User: The target is a YdhG-like domain-containing protein from Bacteroidota.

Target sequence: MAELKTKPENVDIKAFIDALPDEQRDDCNYLLKTMQKITGEKPEFWTGGMIGFGRYTYQGKTCSGEWFPLGFSPRKNYLSIYLLGYIDESDPLLTNLGKFKAGKGCLNIKRLSDIDKPVLEQIIKNNNKK

Starting binder: SLAEYYSEEGDREAAVRFRLHQILIRFHRSGKDSEKALLEFLIEEIKDMTAEEIALMAELSENGVEKRLIKEAAARQ

In silico complex, binder last:
Amino acid sequence: MAELKTKPENVDIKAFIDALPDEQRDDCNYLLKTMQKITGEKPEFWTGGMIGFGRYTYQGKTCSGEWFPLGFSPRKNYLSIYLLGYIDESDPLLTNLGKFKAGKGCLNIKRLSDIDKPVLEQIIKNNNKK
Amino acid sequence: SLAEYYSEEGDREAAVRFRLHQILIRFHRSGKDSEKALLEFLIEEIKDMTAEEIALMAELSENGVEKRLIKEAAARQ
Repeated sequence: MAELKTKPENVDIKAFIDALPDEQRDDCNYLLKTMQKITGEKPEFWTGGMIGFGRYTYQGKTCSGEWFPLGFSPRKNYLSIYLLGYIDESDPLLTNLGKFKAGKGCLNIKRLSDIDKPVLEQIIKNNNKK
Repeated sequence: SLAEYYSEEGDREAAVRFRLHQILIRFHRSGKDSEKALLEFLIEEIKDMTAEEIALMAELSENGVEKRLIKEAAARQ
């Protein structure tokens, strides 16, 4: 009965990004190209305005579902970068990344110009391990 | 709609949706699979969430076992 079931949606990602304010659009186009290049996966639009690369399907006795191991989402005043398994406060990459706020597995960034893109790319590559 | 995405409500929903799936995948990767183990995991993982966020997480859950255990973990906060 989930009203807002999490799933990939049939949304035109280019059209979605093209409708964003110019600076968010440029940042999202960079993330789109970069994450696709690193993962080799096509982007998919997911419930909630999130663009994911790849799928992780899990099935157990108590929980089941499908989600993406890497993705991003433009939000009202920031960009979220979603990383399933690797936010370690002691990681020297995070100390060299620039201006961000971290959650458990996400990086919230106002603009990509606030961060070191090569460092971000290495963080994404490290997250892309199976 | 695009306007819905660019709302504070949409931002909260996206964050909670991500947290739900992150929690469930991390639990799945632990190799544990009992209700007791999932409940114990949820109790720890949701400690930094508000009651409103946890209620939304239960709404977003895709099955009854998950939903029930999220509510139980919330009651233990």

All structures and effects here are computed predictions, with no experimental confirmation.

In the first round, explain what R17K/H21R/L24Q does to predicted binding. Binder R17 touches target L4, T6, T47, M50 and W67; H21 hydrogen-bonds to target T6 and Y58; L24 packs against that tyrosine.

Expert: It impairs predicted binding, so the starting binder remains the incumbent, the design each round builds on. K17 reaches only target T47, and R21 loses the Y58 bond, although Q24 forms one. No single substitution can be blamed.

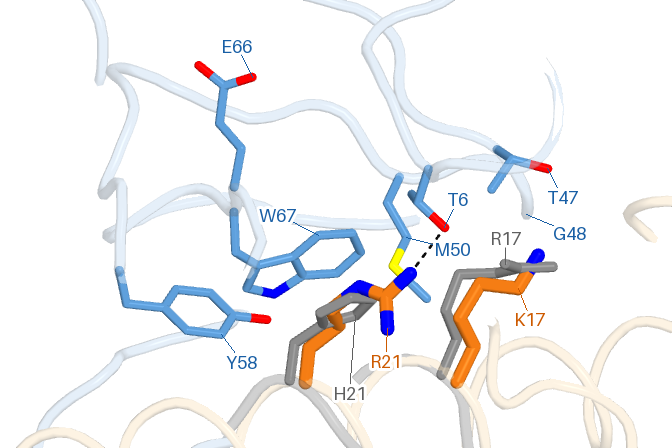
R17K and H21R near target T6, T47 and W67, with old side chains gray, new ones orange and target residues blue. Each close-up shows one of several predicted models, with close polar atoms joined by dashes; the discussion ignores those that don't recur across predictions.

User: Does modelled binding go down with R17H/N63L? Besides R17, this replaces N63, a loop residue grazing target T62, C63 and S64.

Expert: No, predicted binding goes up, making this the incumbent. H17 touches only target W67, but L63 packs against target A2, C63 and S64, and binder E62 gains hydrogen bonds to target K5 and T6. Better loop contact may outweigh the arginine's loss.

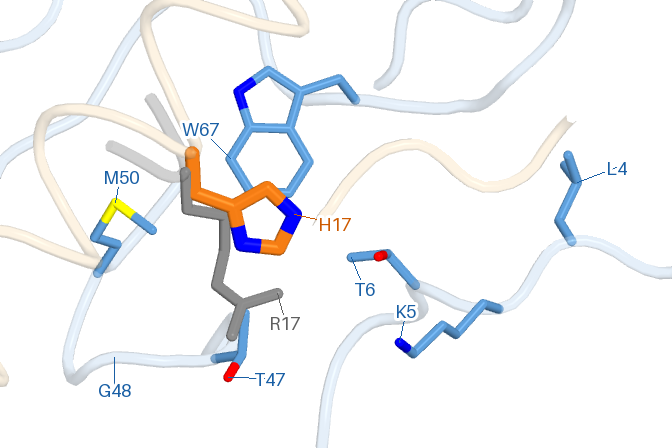
R17H beside target T6, T47, M50 and W67.

User: Does L24W/I25L/L63S help or hurt? L24 rests on target Y58, I25 on target Y56, Y58, W67 and L84, and L63 on target A2, C63 and S64.

Expert: It hurts badly in the prediction. No reliable binding pose emerges, so contacts cannot explain why.

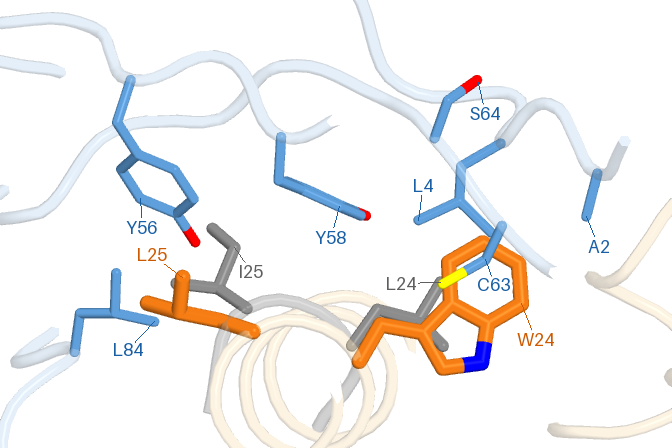
L24W and I25L near target Y56, Y58 and L84.

User: Tell me if L2V/A14F/R29Y compromises computed binding. The old residues touch target F16, M50 and Y56, respectively.

Expert: Yes, predicted binding is severely compromised, again without a trustworthy pose. Phenylalanine might not fit where alanine sits, but that is conjecture.

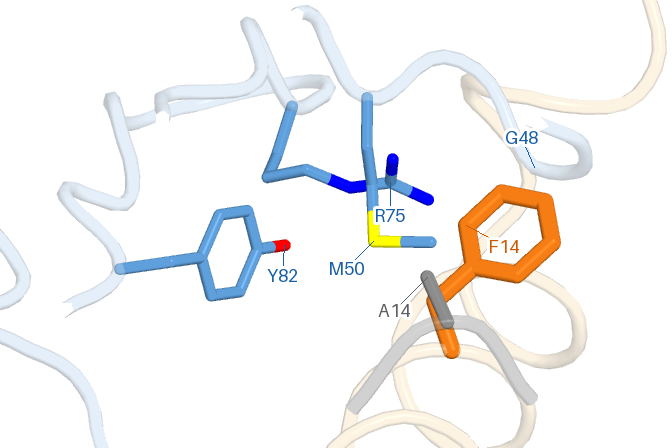
A14F near target G48, M50 and R75.

User: Is L2W/A14Y/R29W, at those same contacts, predicted to bind less well than the incumbent?

Expert: Yes, far less well, as modelled. W2 keeps target F16, Y14 reaches target T47, G48 and M50, and W29 hydrogen-bonds to target Y56. However, binder G10 loses its backbone bond to target R75, suggesting that the added bulk shifts the helix.

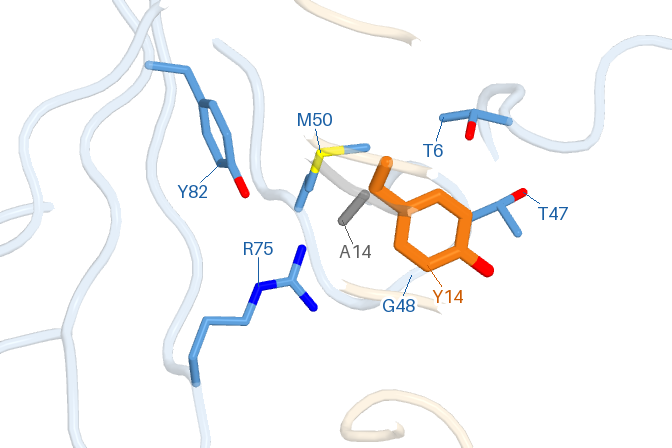
A14Y near target T47, G48 and M50.

User: Explain what Y6G/F18M/E62V does. Y6 packs against target L20 and P74 through K76, F18 against target W67, F68, Y82 and L83, and E62 bonds to target K5 and T6.

Expert: It greatly impairs predicted binding. G6 and V62 hardly reach the target, and M18 loses target L83. Lost packing and lost hydrogen bonds probably both matter.

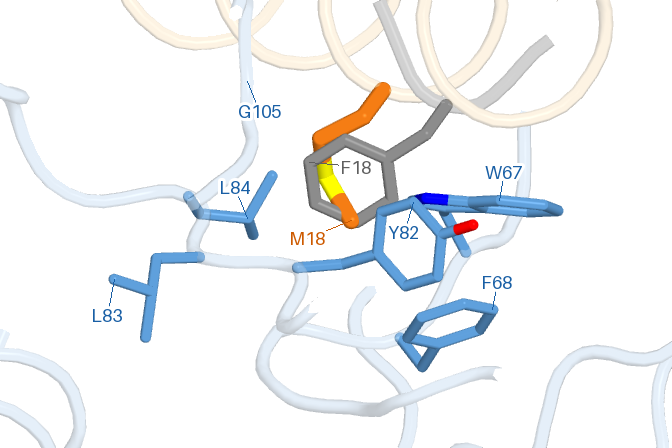
F18M among target W67, F68, Y82 and L83.

User: Does modelled binding drop with Y5T/F18V/E62H? This changes F18 and E62 again, plus Y5, which lies against target F16, F45, G48 and G49.

Expert: Yes, it is predicted to drop. T5 retains only a backbone bond to target R75, V18 loses target F68 and L83, and H62 packs without hydrogen bonding. Threonine is probably too small to cover the tyrosine's patch.

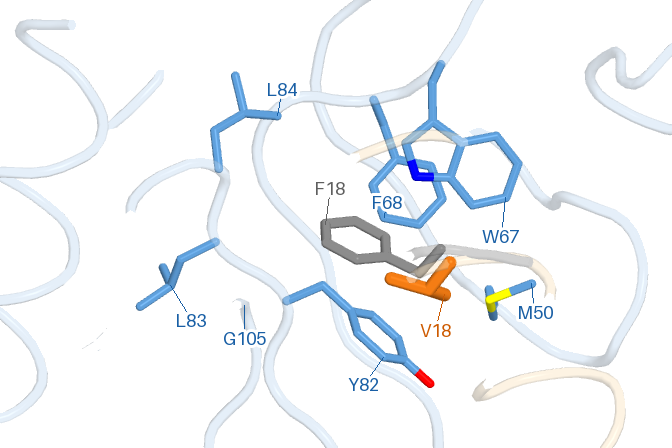
F18V near target M50, W67 and Y82.

User: Does E62L/L63H help or hurt? These loop residues engage target K5 and T6, and target A2, C63 and S64, respectively.

Expert: It hurts predicted binding. L62 still touches target K5 and T6, but its side chain cannot hydrogen-bond, while H63 only brushes the surface. The loop seems to prefer glutamate followed by leucine.

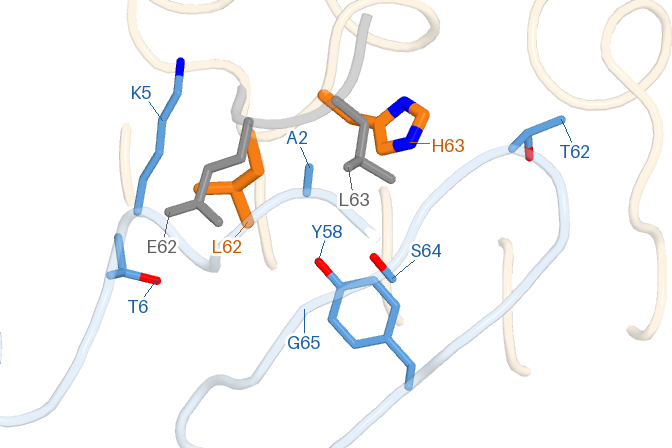
E62L and L63H near target K5, T6 and S64.

User: Tell me if A14G/R26K/E45L compromises computed binding. A14 packs against target M50, R26 skims target L84 and Y86, and E45 makes no lasting contact.

Expert: Yes, heavily, according to the prediction. G14 largely loses target M50, neither K26 nor L45 holds a contact, and binder Q22 loses bonds to the target L83 and L84 backbone. Glycine removes a packing methyl group and may also loosen the helix.

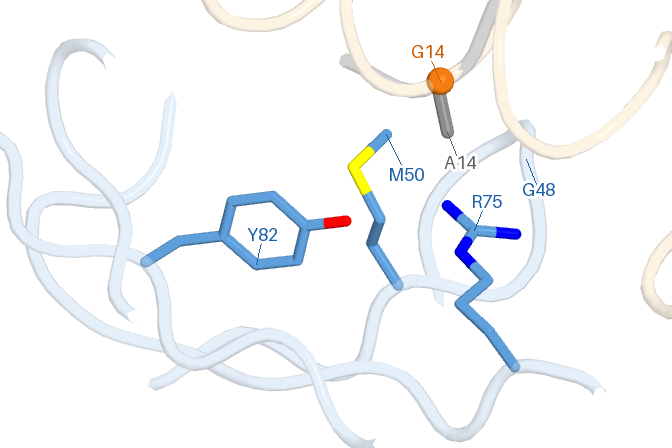
A14G near target M50 and R75.

User: Is Y6M/L63R predicted to bind less well than the incumbent? Y6's contacts include target L20, and L63's include target S64.

Expert: Yes, it is expected to. Both contacts disappear, although M6 keeps target P74 through K76 and R63 keeps target A2 and C63. These flexible side chains may fit less snugly.

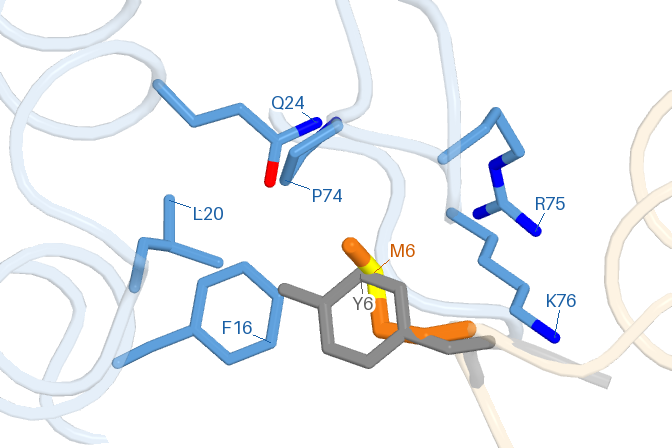
Y6M near target L20, P74, R75 and K76.

User: Explain what F18N/L24A/H28Q does. F18 sits by target W67 and Y82, L24 touches target Y58, and H28 hydrogen-bonds to target Y56.

Expert: It impairs predicted binding. N18 bonds to target W67 and the G105 backbone but packs only against Y82. A24 keeps target Y58, while Q28 loses the Y56 bond. The new polar contacts apparently do not make up for the losses.

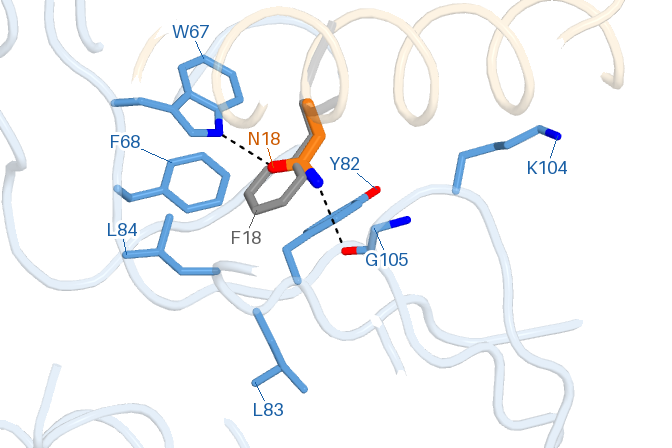
F18N near target W67, Y82 and G105.

User: Does modelled binding go down after H17L/F18H/V65I? H17 and F18 both touch target W67, and V65 touches target T62.

Expert: No, predicted binding rises, giving a new incumbent. L17 adds target T6, and I65 keeps T62. H18 packs against target W67, Y82 and L83 while hydrogen-bonding to W67 and the backbone of L83 and G105. A polar ring may suit this site by doing both jobs, though its effect is not isolated.

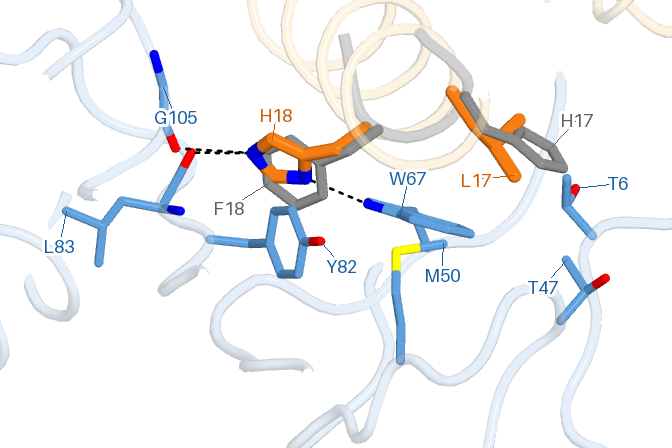
H17L and F18H near target T6, W67, Y82 and G105.

User: Does R19D/L38Y help or hurt? R19 lies against target K104, a like charge, and L38 against target T62.

Expert: It hurts in the prediction. Both contacts persist, but D19 forms no salt bridge, and binder H18 loses target L83. Removing the apparent repulsion may not repay the disturbance next door.

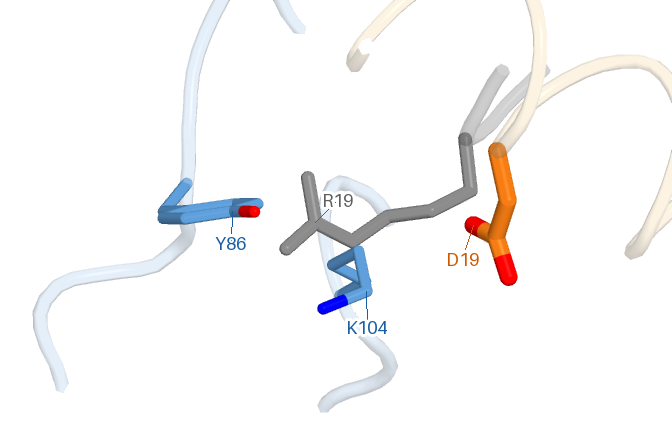
R19D near target Y86 and K104.

User: Tell me if Y6I/F27L/L60N compromises computed binding. Y6 touches target P74 through K76, F27 grazes target T62 and C63, and L60 packs against target L4.

Expert: Yes, predicted binding suffers greatly. I6 keeps those contacts, but L27 has no steady partner and N60 largely releases target L4. Lost hydrophobic packing, perhaps within the binder too, could be responsible.

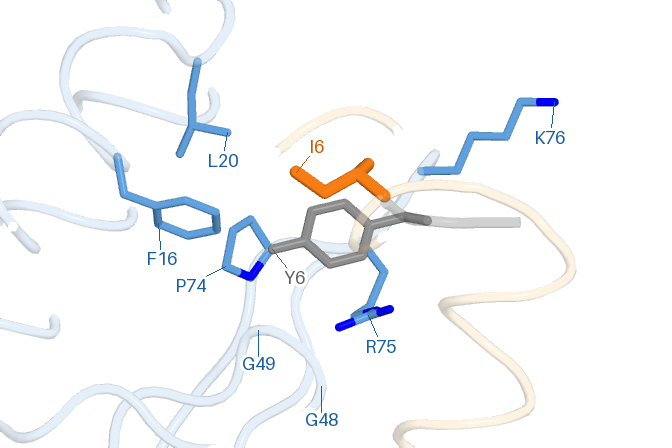
Y6I beside target P74, R75 and K76.

User: Is G10T/D11P/I65L expected to bind less well than the incumbent? G10's backbone bonds to target R75, D11 salt-bridges to R75 and bonds to target Y78, and I65 touches target T62.

Expert: Yes, less well, as computed. T10 bonds to target G48 and R75, and L65 keeps T62, but P11 merely packs against R75. Losing the aspartate's polar interactions is a plausible cause.

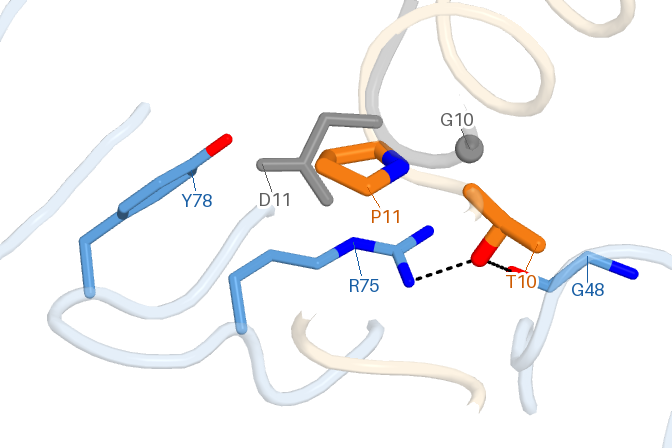
G10T and D11P near target G48, R75 and Y78.

User: Explain what A14Y/R19K/E66L does. A14 touches target M50, R19 touches target K104, and binder E66 packs against target C63 and bonds to the S64 backbone.

Expert: It sharply impairs predicted binding. K19 keeps target K104, but L66 loses its contacts. Y14 spreads across target T47, G48, M50 and R75, and binder G10 again loses its R75 bond, hinting at crowding.

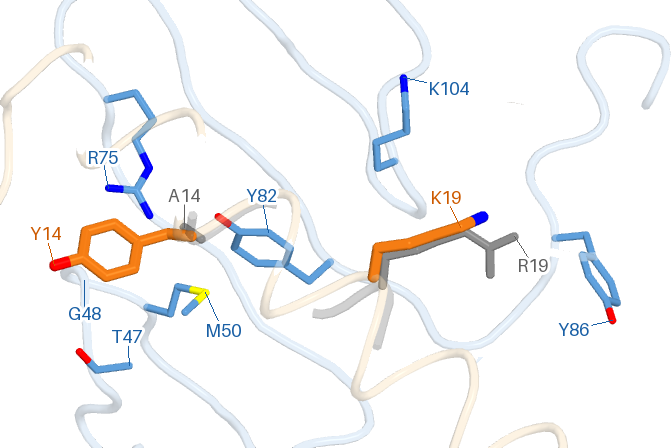
A14Y and R19K near target M50, R75 and K104.

User: Does modelled binding fall with A15R/L17R/G64P? L17 packs against target T6 and W67, while A15 and G64 have no stable contacts.

Expert: No, predicted binding improves, and this becomes the incumbent. The restored R17 hydrogen-bonds to target T6 and adds packing against target T47 and M50, while R15 just brushes target Y78. P64 makes no steady contact but may stiffen the start of its helix. Their shares of the gain are unresolved.

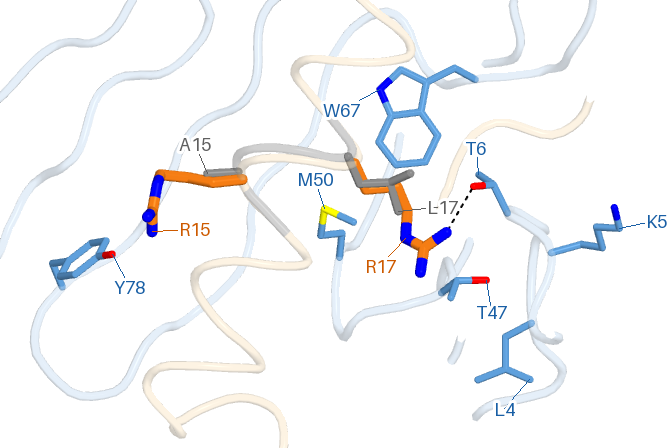
A15R and L17R near target T6, M50, W67 and Y78.

User: Does D11Q/R19D help or hurt? D11 pairs with target R75 and Y78, and R19 touches target K104.

Expert: It hurts predicted binding. Q11 trades the salt bridge and Y78 bond for a bond to the target K76 backbone. D19 keeps K104, but binder H18 loses its bonds to target W67 and L83. Either substitution could be costly.

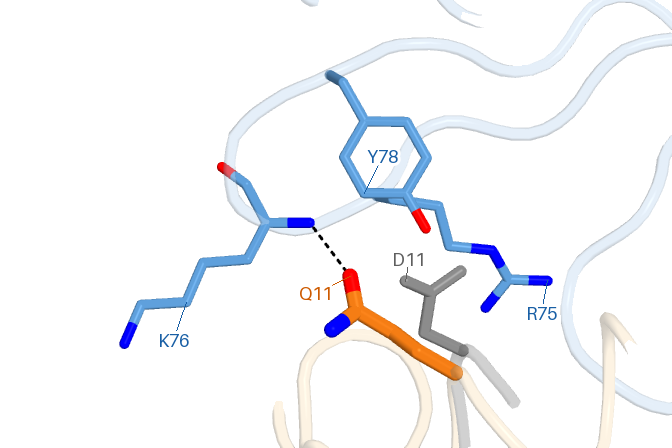
D11Q near target R75, K76 and Y78.

User: Tell me if D11L/R19L/L56V compromises computed binding. D11 and R19 have those same partners, and L56 has no steady one.

Expert: Yes, predicted binding is compromised. L11 and L19 pack against target R75 and K104, and V56 adds no contact. Leucine cannot replace the salt bridge, and binder H18 again loses its bond to target L83, which may contribute.

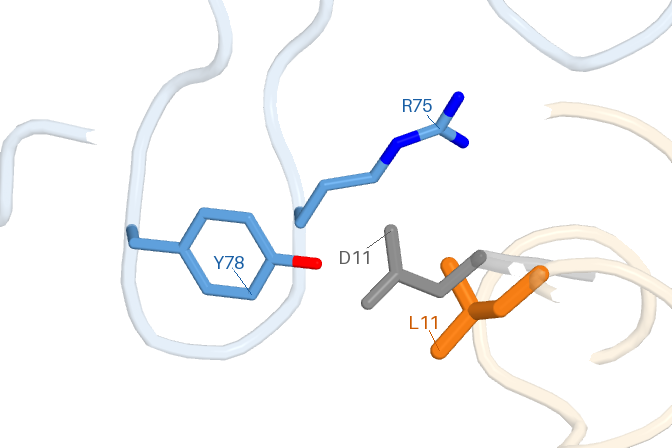
D11L near target R75 and Y78.

User: Which design is best overall, and what does this target want?

Expert: The round 17 design, carrying A15R/F18H/N63L/G64P/V65I with R17 restored. It has a confident modelled interface and is predicted to bind far better than the starting binder.

Final binder: SLAEYYSEEGDREARVRHRLHQILIRFHRSGKDSEKALLEFLIEEIKDMTAEEIALMAELSELPIEKRLIKEAAARQ

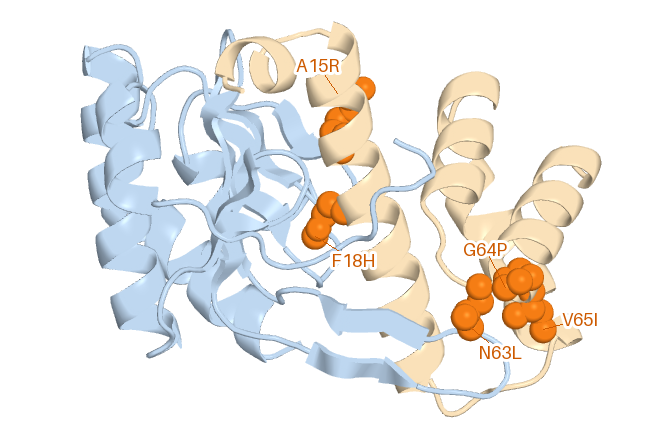
The final complex, with the target pale blue, the binder pale orange and side chains that differ from the start as orange spheres.

Substitutions always come in groups, so preferences at single positions are inferences. The predictions favor tyrosines at binder positions 5 and 6, covering target F16 and F45, and target R75 and K76, respectively. Along the second helix they favor acidic D11 against target R75, small A14 against target M50, and H18 for both packing and hydrogen bonding around target W67. Position 17 accepts histidine or leucine, though arginine reaches further. Binder H21, L24, I25 and H28 supply hydrogen bonds and hydrophobic packing around target Y56 and Y58, and Q22 bonds to the target backbone at L83 and L84. Further along, the predictions favor leucine at 63 against target C63, with glutamates at 62 and 66.

They disfavor designs with an aromatic or glycine at 14, a neutral residue at 11, or replacements for Y5, Y6, E62 or R19, even though R19 sits beside a positive charge on the target.